Researcher: The target is large ribosomal subunit protein bL9, from candidate phyla bacteria.

Target sequence: MKVVLQDRVANLGIAGDIVIVKDGYARNFLIPQGLAKFADQAALNEAEALRAKAEKAEVERLAKMEEQLKAVEGKSFTIERKADDNGSLFGSVSAKDVLDRINEGGSTFTEADLSWEAKKEVGEYEATLWLDSERNAKITINITEETE

Starting minibinder: DIEYLEVIFKRYLDEAYEYAKKNPDPELFKEYFEDIMELVLDQIDDKKMRKIYRRLFKKYYKKYLKKLEELKKKQ

The two are predicted to dock like this:
């Protein structure tokens, strides 16, 4: 089914993009949610203006995200947690915990951008923040025992 | 890259969840969730990647369903 996007859809495109998707995806998700319209003549006539506005915003968004990736590339972040005598954490360090620590510097990454498996032990771990298939940042997460 | 496939999948799910939050219905979301899984898999031509995505999808399924059930209790 040919559709015109009405909003930015992750992994698919920006507003005004004309895309071909599976019929079920359009009918059961994109169209009911207002994320796309069937590509009739009216939607096609509006698509170019919609895309032109959305392209400017997307360039700015991607430039900001790439700046944030470069700012964190190769850095280390420390997370302190209570642990037992063996270095096992009382709970775990989740993707949300890591993300919140990274974003303390003012960045706007989301949990979806982060490759991280929850950790239950103190140690030094690697995390990856993704912009797209080609651009990412590798960072170090140090989980240490809280000293109190 | 397998790690980036997980990122793609989470982005699809987060977006679907943000719309579902507006009218929480866990039973209806379960149906959409399964439809979203198959719809996302259909956008991936590589059969090996589809298999990997199915595993990752099931991993996150309980998380989002649980969040939606909690929101419904508040309403």
């Amino acid at each position: 089914m040919k559709v015109v996007l009405q909003d930015r859809v992750a992994n698919l495109g920006i507003a005004g993009d004309i895309v071909i998707v599976k019929d079920g995806y359009a009918r059961n998700f994109l169209i009911p949610q207002g994320l796309a319209k069937f590509a009739d003549q009216a939607a096609l006539n509006e698509a170019e203006a919609l895309r032109a506005k959305a392209e400017k915003a997307e360039v700015e968004r991607l430039a900001k995200m790439e700046e944030q990736l470069k700012a964190v590339e190769g850095k280390s972040f420390t997370i302190e947690r209570k642990a037992d005598d063996n270095g096992s954490l009382f709970g775990s360090v989740s993707a949300k915990d890591v993300l919140d620590r990274i974003n303390e510097g003012g960045s706007t990454f989301t949990e979806a951008d982060l490759s991280w498996e929850a950790k239950k032990e103190v140690g030094e771990y690697e995390a990856t923040l993704w912009l797209d298939s080609e651009r990412n940042a590798k960072i170090t997460i140090n989980i240490t025992e809280e000293t109190e | 890259d397998i790690e980036y496939l997980e990122v793609i999948f989470k982005r699809y799910l987060d977006e679907a969840y943000e719309y579902a939050k507006k009218n929480p219905d866990p039973e209806l979301f379960k149906e959409y969730f399964e439809d979203i899984m198959e719809l996302v898999l259909d956008q991936i031509d590589d059969k090996k990647m589809r298999k990997i995505y199915r595993r990752l999808f099931k991993k996150y399924y309980k998380k989002y369903l649980k969040k939606l059930e909690e929101l419904k209790k508040k309403q």

All structures and binding effects here are computed estimates, untested by experiment.

Is p.Leu39Tyr in the binder a good or bad idea?

Modeller: Neither, really: predicted binding holds steady. On helix 2, leucine rests against target Tyr25, whereas tyrosine only grazes target Leu12. Binder Ile36 picks up the Tyr25 contact, perhaps compensating. The starting design stays.

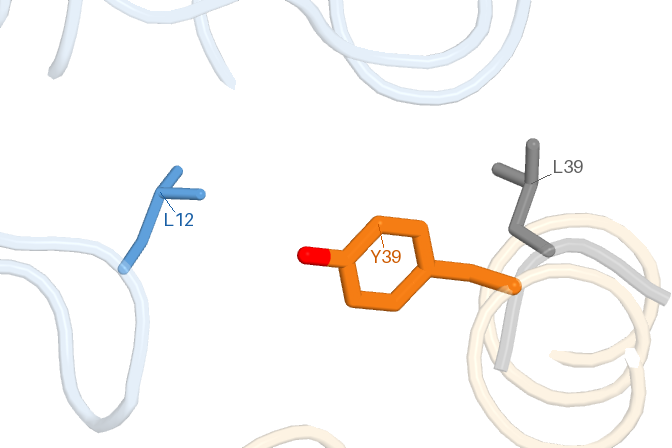
The p.Leu39Tyr site, old binder overlaid on the new pose, with the old side chain gray, the new one orange and target Leu12 blue. In every panel, a dashed line is a polar contact in that particular model; a bond that most other predictions lack is treated as absent in the text.

Researcher: In your view, is p.Val7Thr/p.Ala16Val a gain or a loss?

Modeller: A predicted gain, making this the best design so far. On helix 1, Thr7 keeps valine's packing against target Trp130 and adds a hydrogen bond to the target's Ala112 backbone. Val16 offers target Phe29 more nonpolar surface than alanine does. Elsewhere, binder Tyr32 and Asp35 gain hydrogen bonds to target Gln33 and Asn28, while binder Glu15 trades contacts with target Val9 and Ala10 for Phe29. Neither mutation can take sole credit.

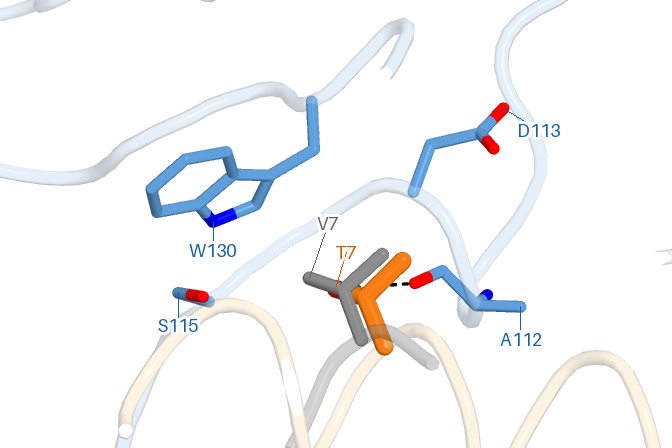
The p.Val7Thr site with target Ala112, Asp113, Ser115 and Trp130.

Researcher: Is p.Lys10Leu harmful or helpful to the complex?

Modeller: Very harmful, in the prediction. Lys10, on the binder's first helix, lies against target Ala112 and hydrogen-bonds to the backbone of target Glu111 and Leu114. Leucine's side chain cannot donate such bonds, which may be why no reliable complex emerges.

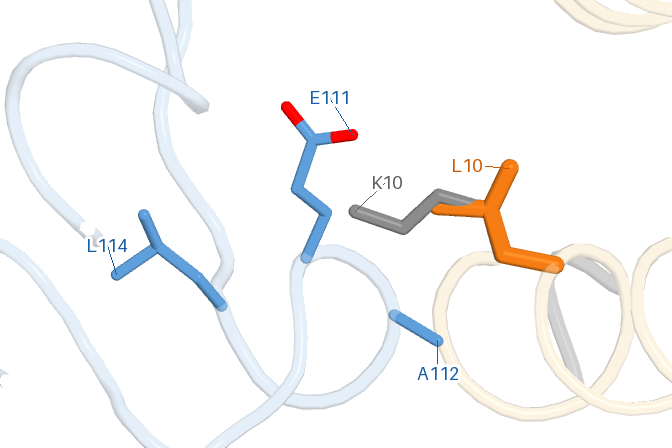
The p.Lys10Leu variant overlaid on the earlier pose, with target Glu111, Ala112 and Leu114.

Researcher: Rate p.Tyr12Gln/p.Leu39Tyr as positive, negative or null for affinity.

Modeller: Strongly negative, as modelled, with no convincing placement of the binder. Beforehand, Tyr12 on helix 1 packs against target Asn11 and Tyr25, and Leu39 against target Lys22 and Tyr25. Since the starting design tolerates Tyr39, losing the aromatic ring at position 12 is the likelier cause, though it is not isolated.

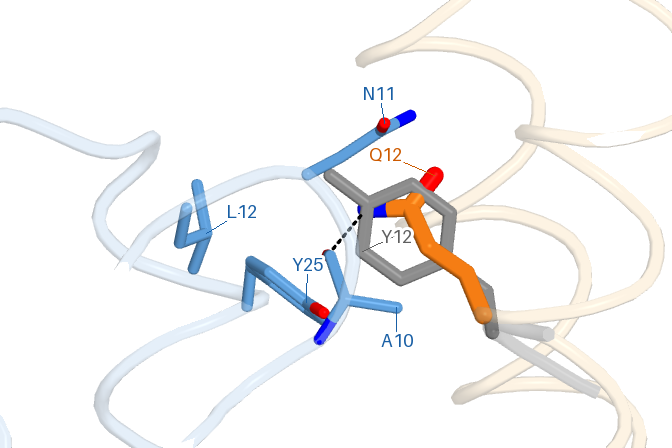
The p.Tyr12Gln site with target Ala10, Asn11, Leu12 and Tyr25.

Researcher: Is complex formation favoured or disfavoured by p.Lys10Ile?

Modeller: Heavily disfavoured in the prediction, and the binding mode becomes uncertain. Isoleucine, like leucine, lacks lysine's reach and its amino group for bonding to the target backbone. Nonpolar bulk beside target Ala112 seems a poor substitute.

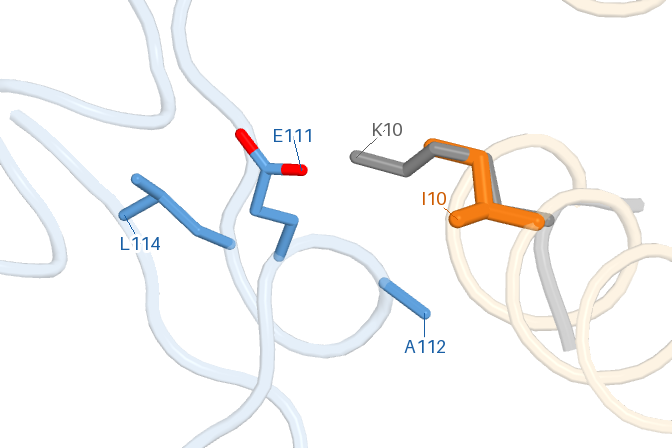
The p.Lys10Ile variant overlaid on the earlier pose, with target Glu111, Ala112 and Leu114.

Researcher: True or false: p.Tyr32Gln costs the binder some binding.

Modeller: False; predicted binding improves greatly, and this becomes the best design so far. On helix 2, glutamine preserves tyrosine's packing against target Asn28 and Phe29, but hydrogen-bonds to the Asn28 backbone instead of target Gln33. The slimmer, flexible amide may fit this target helix better. Binder Glu15 also leaves Phe29 and recovers its contacts with target Val9 and Ala10.

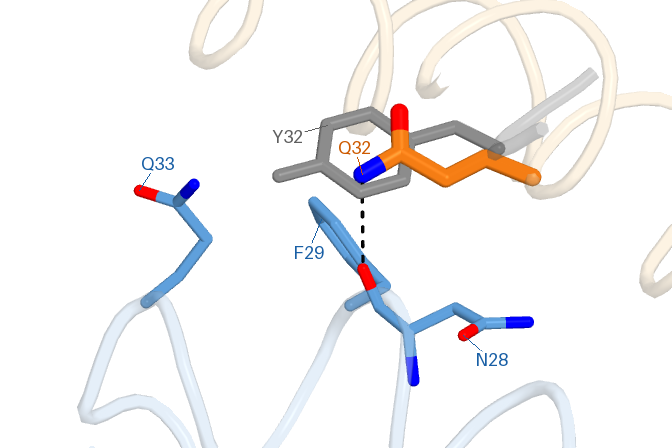
The p.Tyr32Gln site with target Asn28, Phe29 and Gln33.

Researcher: How about p.Arg11Lys/p.Asp35Glu: good idea or bad?

Modeller: Bad; predicted binding drops sharply, leaving no dependable pose. Binder Arg11 forms a salt bridge with target Asp113 and hydrogen-bonds to the backbone of target Trp130 and Leu131. Binder Asp35 sits against target Gly24 and Tyr25 and bonds to Asn28. Both mutations preserve charge, so geometry probably matters: lysine lacks arginine's spread of donors, and glutamate is longer than aspartate. Either could be responsible.

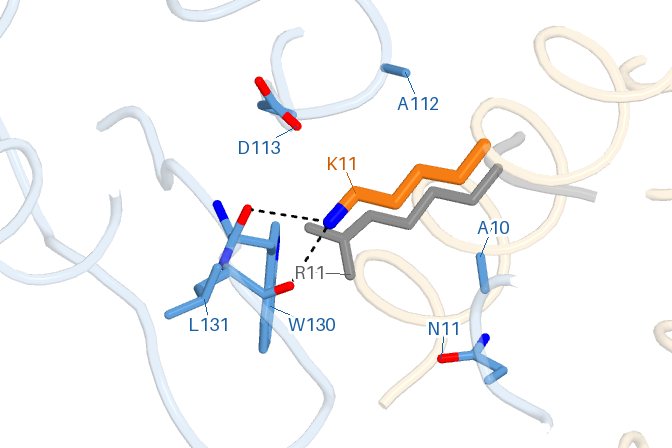
The p.Arg11Lys site with target Ala10, Asn11, Ala112, Asp113, Trp130 and Leu131.

Researcher: Would you call p.Thr7Val a gain or a loss?

Modeller: Seemingly a wash for predicted binding, so Thr7 stays. Valine gives up the bond to target Ala112 but still meets target Trp130, and binder Glu3 regains contact with target Ser115. That hydrogen bond looks dispensable, hinting that Val16 explains the earlier joint gain, although the background now differs.

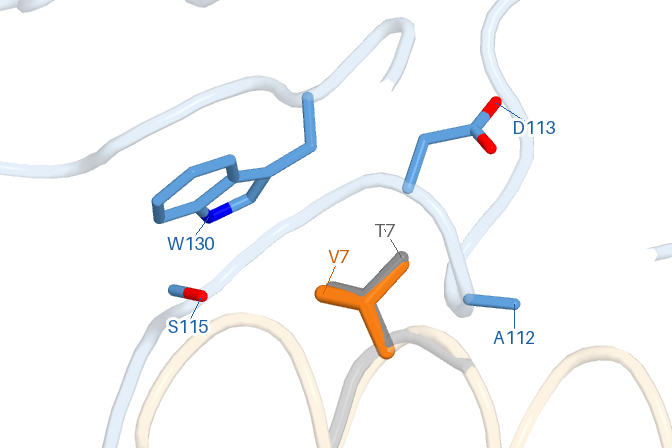
The p.Thr7Val site with target Ala112, Asp113, Ser115 and Trp130.

Researcher: Does p.Thr7Trp help or harm the complex?

Modeller: It is predicted to harm it severely, with no trustworthy arrangement. Threonine and valine, both small and branched, fit against target Trp130. A bulky indole probably crowds that space.

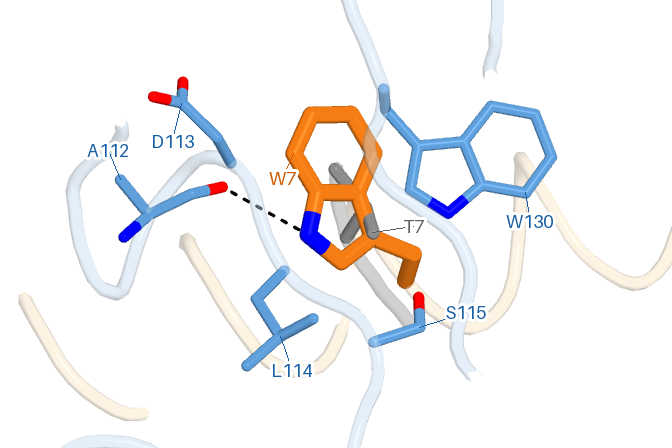
The p.Thr7Trp site with target Ala112, Asp113, Leu114, Ser115 and Trp130.

Researcher: Positive, negative or null for affinity: p.Val16Leu/p.Asp42Asn?

Modeller: Negative by a wide predicted margin, and the binder's position is unresolved. Val16 touches target Phe29, while Asp42 on helix 2 forms a salt bridge with target Lys22. Leucine may be too large, or neutral asparagine may forfeit a useful attraction. This variant cannot separate the explanations.

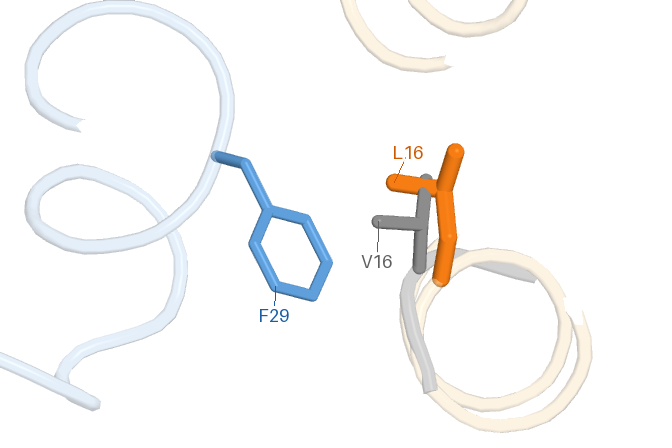
The p.Val16Leu site with target Phe29.

Researcher: Does p.Asp14Phe/p.Glu15Ser favour or disfavour complex formation?

Modeller: It strongly disfavours it in the model, which finds no secure fit. On helix 1, Asp14 only brushes target Ala112, but Glu15 packs against target Val9 and Ala10 and bonds to the Ala10 backbone. Serine may be too short to reach that loop, though the large phenylalanine could also interfere.

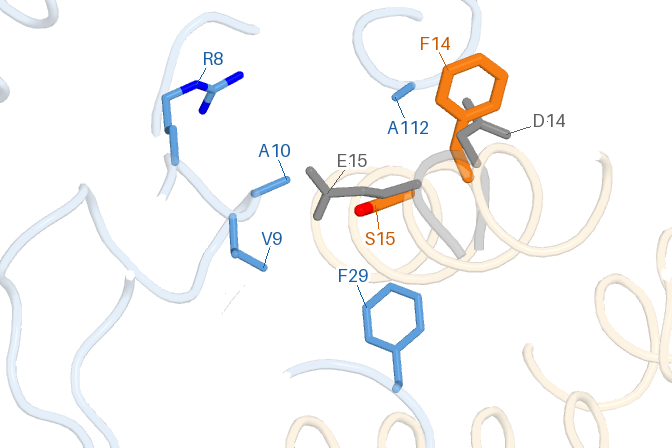
The p.Asp14Phe/p.Glu15Ser sites with target Arg8, Val9, Ala10, Phe29 and Ala112.

Researcher: True or false: p.Leu39Met/p.Gln43Lys loses some binding.

Modeller: False; it gains predicted binding and becomes the best design so far. At this stage Leu39 packs only against target Lys22, whereas the longer, flexible methionine also reaches target Tyr25. Position 43, further along helix 2, has no consistent target contact before or after. The contacts point to methionine, but a contribution from the added charge remains possible.

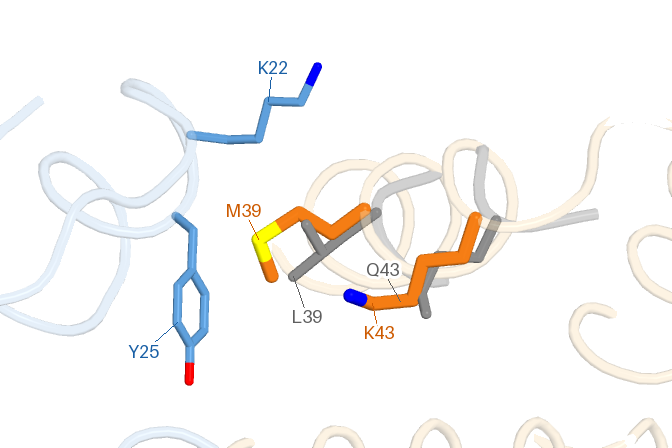
The p.Leu39Met/p.Gln43Lys sites with target Lys22 and Tyr25.

Researcher: Is p.Tyr12Pro/p.Glu15Gln a good or bad idea?

Modeller: Bad; expected binding falls steeply, with no clear docking arrangement. Proline removes the ring that meets target Asn11 and Tyr25 and may distort helix 1. Glutamine also alters the group that bonds to the target's Ala10 backbone, so both could contribute.

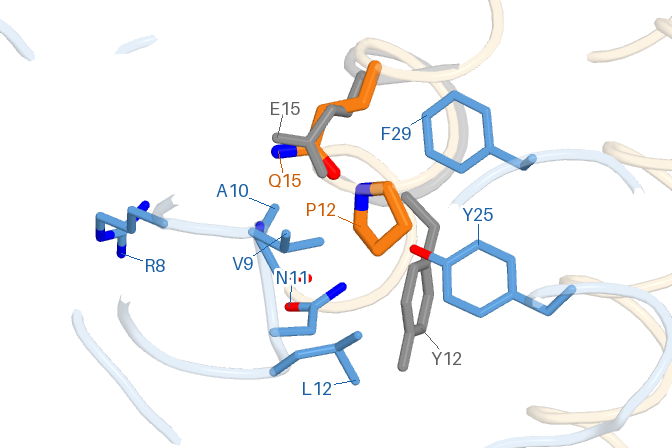
The p.Tyr12Pro/p.Glu15Gln variant overlaid on the earlier pose, with target Val9, Ala10, Asn11 and Tyr25 among those drawn.

Researcher: Do you see p.Glu15Gln/p.Met39Asn as a gain or a loss?

Modeller: A large predicted loss, without a credible complex. Glutamine keeps glutamate's length beside target Val9 and Ala10 but drops its charge. Short, polar asparagine probably cannot reproduce methionine's packing against target Lys22 and Tyr25. How the loss divides between them is unknown.

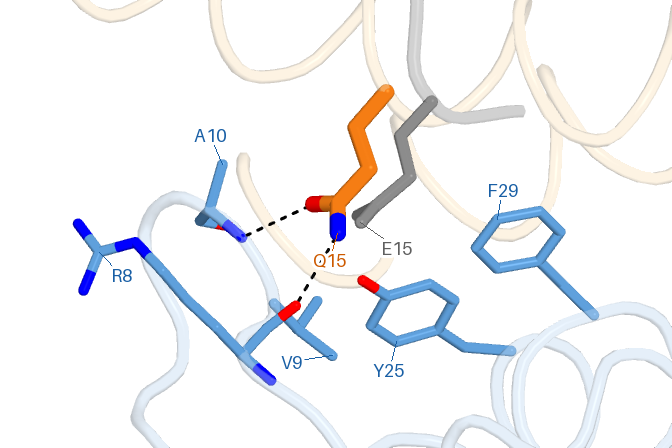
The p.Glu15Gln site with target Arg8, Val9, Ala10, Tyr25 and Phe29.

Researcher: Is p.Tyr12Phe/p.Glu15Arg helpful or harmful?

Modeller: Very harmful, as computed, and the pose is unreliable. Phenylalanine retains a ring for target Asn11 and Tyr25 but loses the hydroxyl. Arginine reverses the charge and replaces an acceptor with donors near the target's Ala10 backbone. Glu15 looks important, although each of these replacements comes with another mutation.

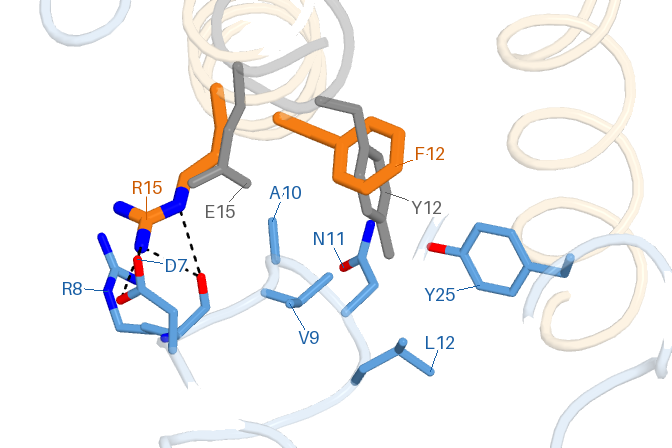
The p.Tyr12Phe/p.Glu15Arg sites with target residues Asp7 through Leu12 and Tyr25.

Researcher: Rate p.Glu3Asn/p.Asp14Glu for affinity: positive, negative or null.

Modeller: Most likely null, by the prediction, so neither is kept. Binder position 3 only skims the target either way. The longer Glu14 bonds to target Thr110 and packs against it and Ala112, and binder Lys63 gains a salt bridge with target Glu111. However, binder Asp1 leaves target Trp130 and binder Thr7 loses its hydrogen bond, so the changes may cancel.

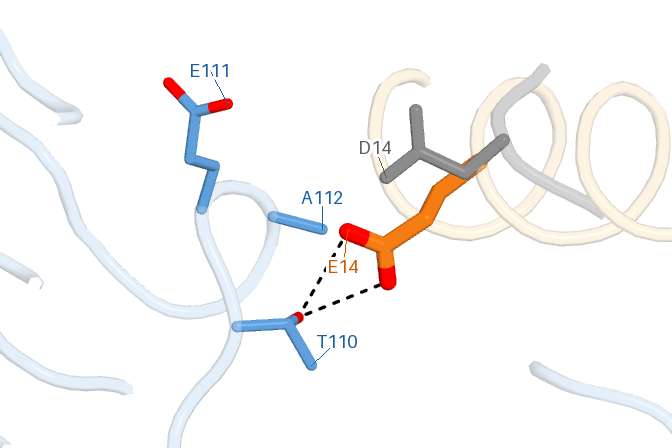
The p.Asp14Glu site with target Thr110, Glu111 and Ala112.

Researcher: Which design is best overall?

Modeller: The one carrying p.Val7Thr/p.Ala16Val/p.Tyr32Gln/p.Leu39Met/p.Gln43Lys. It is predicted to bind far better than the start, with a confidently modelled interface.

Final sequence: DIEYLETIFKRYLDEVYEYAKKNPDPELFKEQFEDIMEMVLDKIDDKKMRKIYRRLFKKYYKKYLKKLEELKKKQ

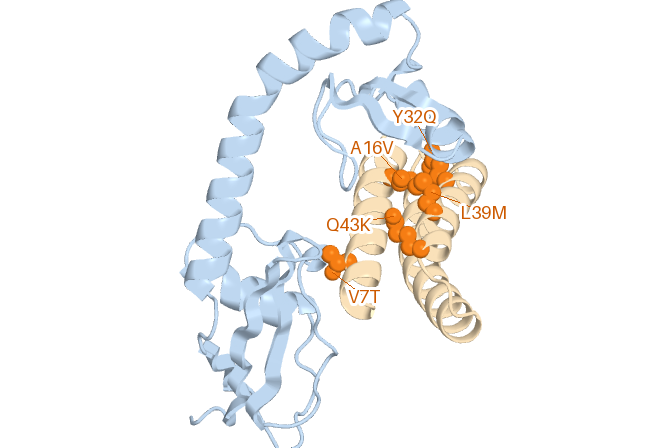
The whole final complex, target pale blue and binder pale orange, with side chains that differ from the start as orange spheres.

Researcher: What does this target want from a binder?

Modeller: The predictions favour polar side chains that reach its backbone, plus closely sized packing against its aromatic residues. On binder helix 1, that means threonine or valine at 7 against target Trp130, Lys10 for the target's Leu114 backbone, and probably Arg11 for target Asp113. Paired mutations also suggest keeping Tyr12 by target Asn11 and Tyr25, Glu15 by target Ala10, and Val16 on target Phe29. Binder Tyr4, Ile8 and Tyr19 add packing, but no variant probes them.

On helix 2, the clearest preference is Gln32 for the target's Asn28 backbone. Less certain are Asp35 by target Asn28, flexible Met39 across target Lys22 and Tyr25, and acidic Asp42 opposite that lysine.

The predictions argue against branched nonpolar residues at 10 and bulk at 7 and, more tentatively, against proline at 12 or replacing Glu15. Neither preserving a charge nor adding a contact guarantees a benefit.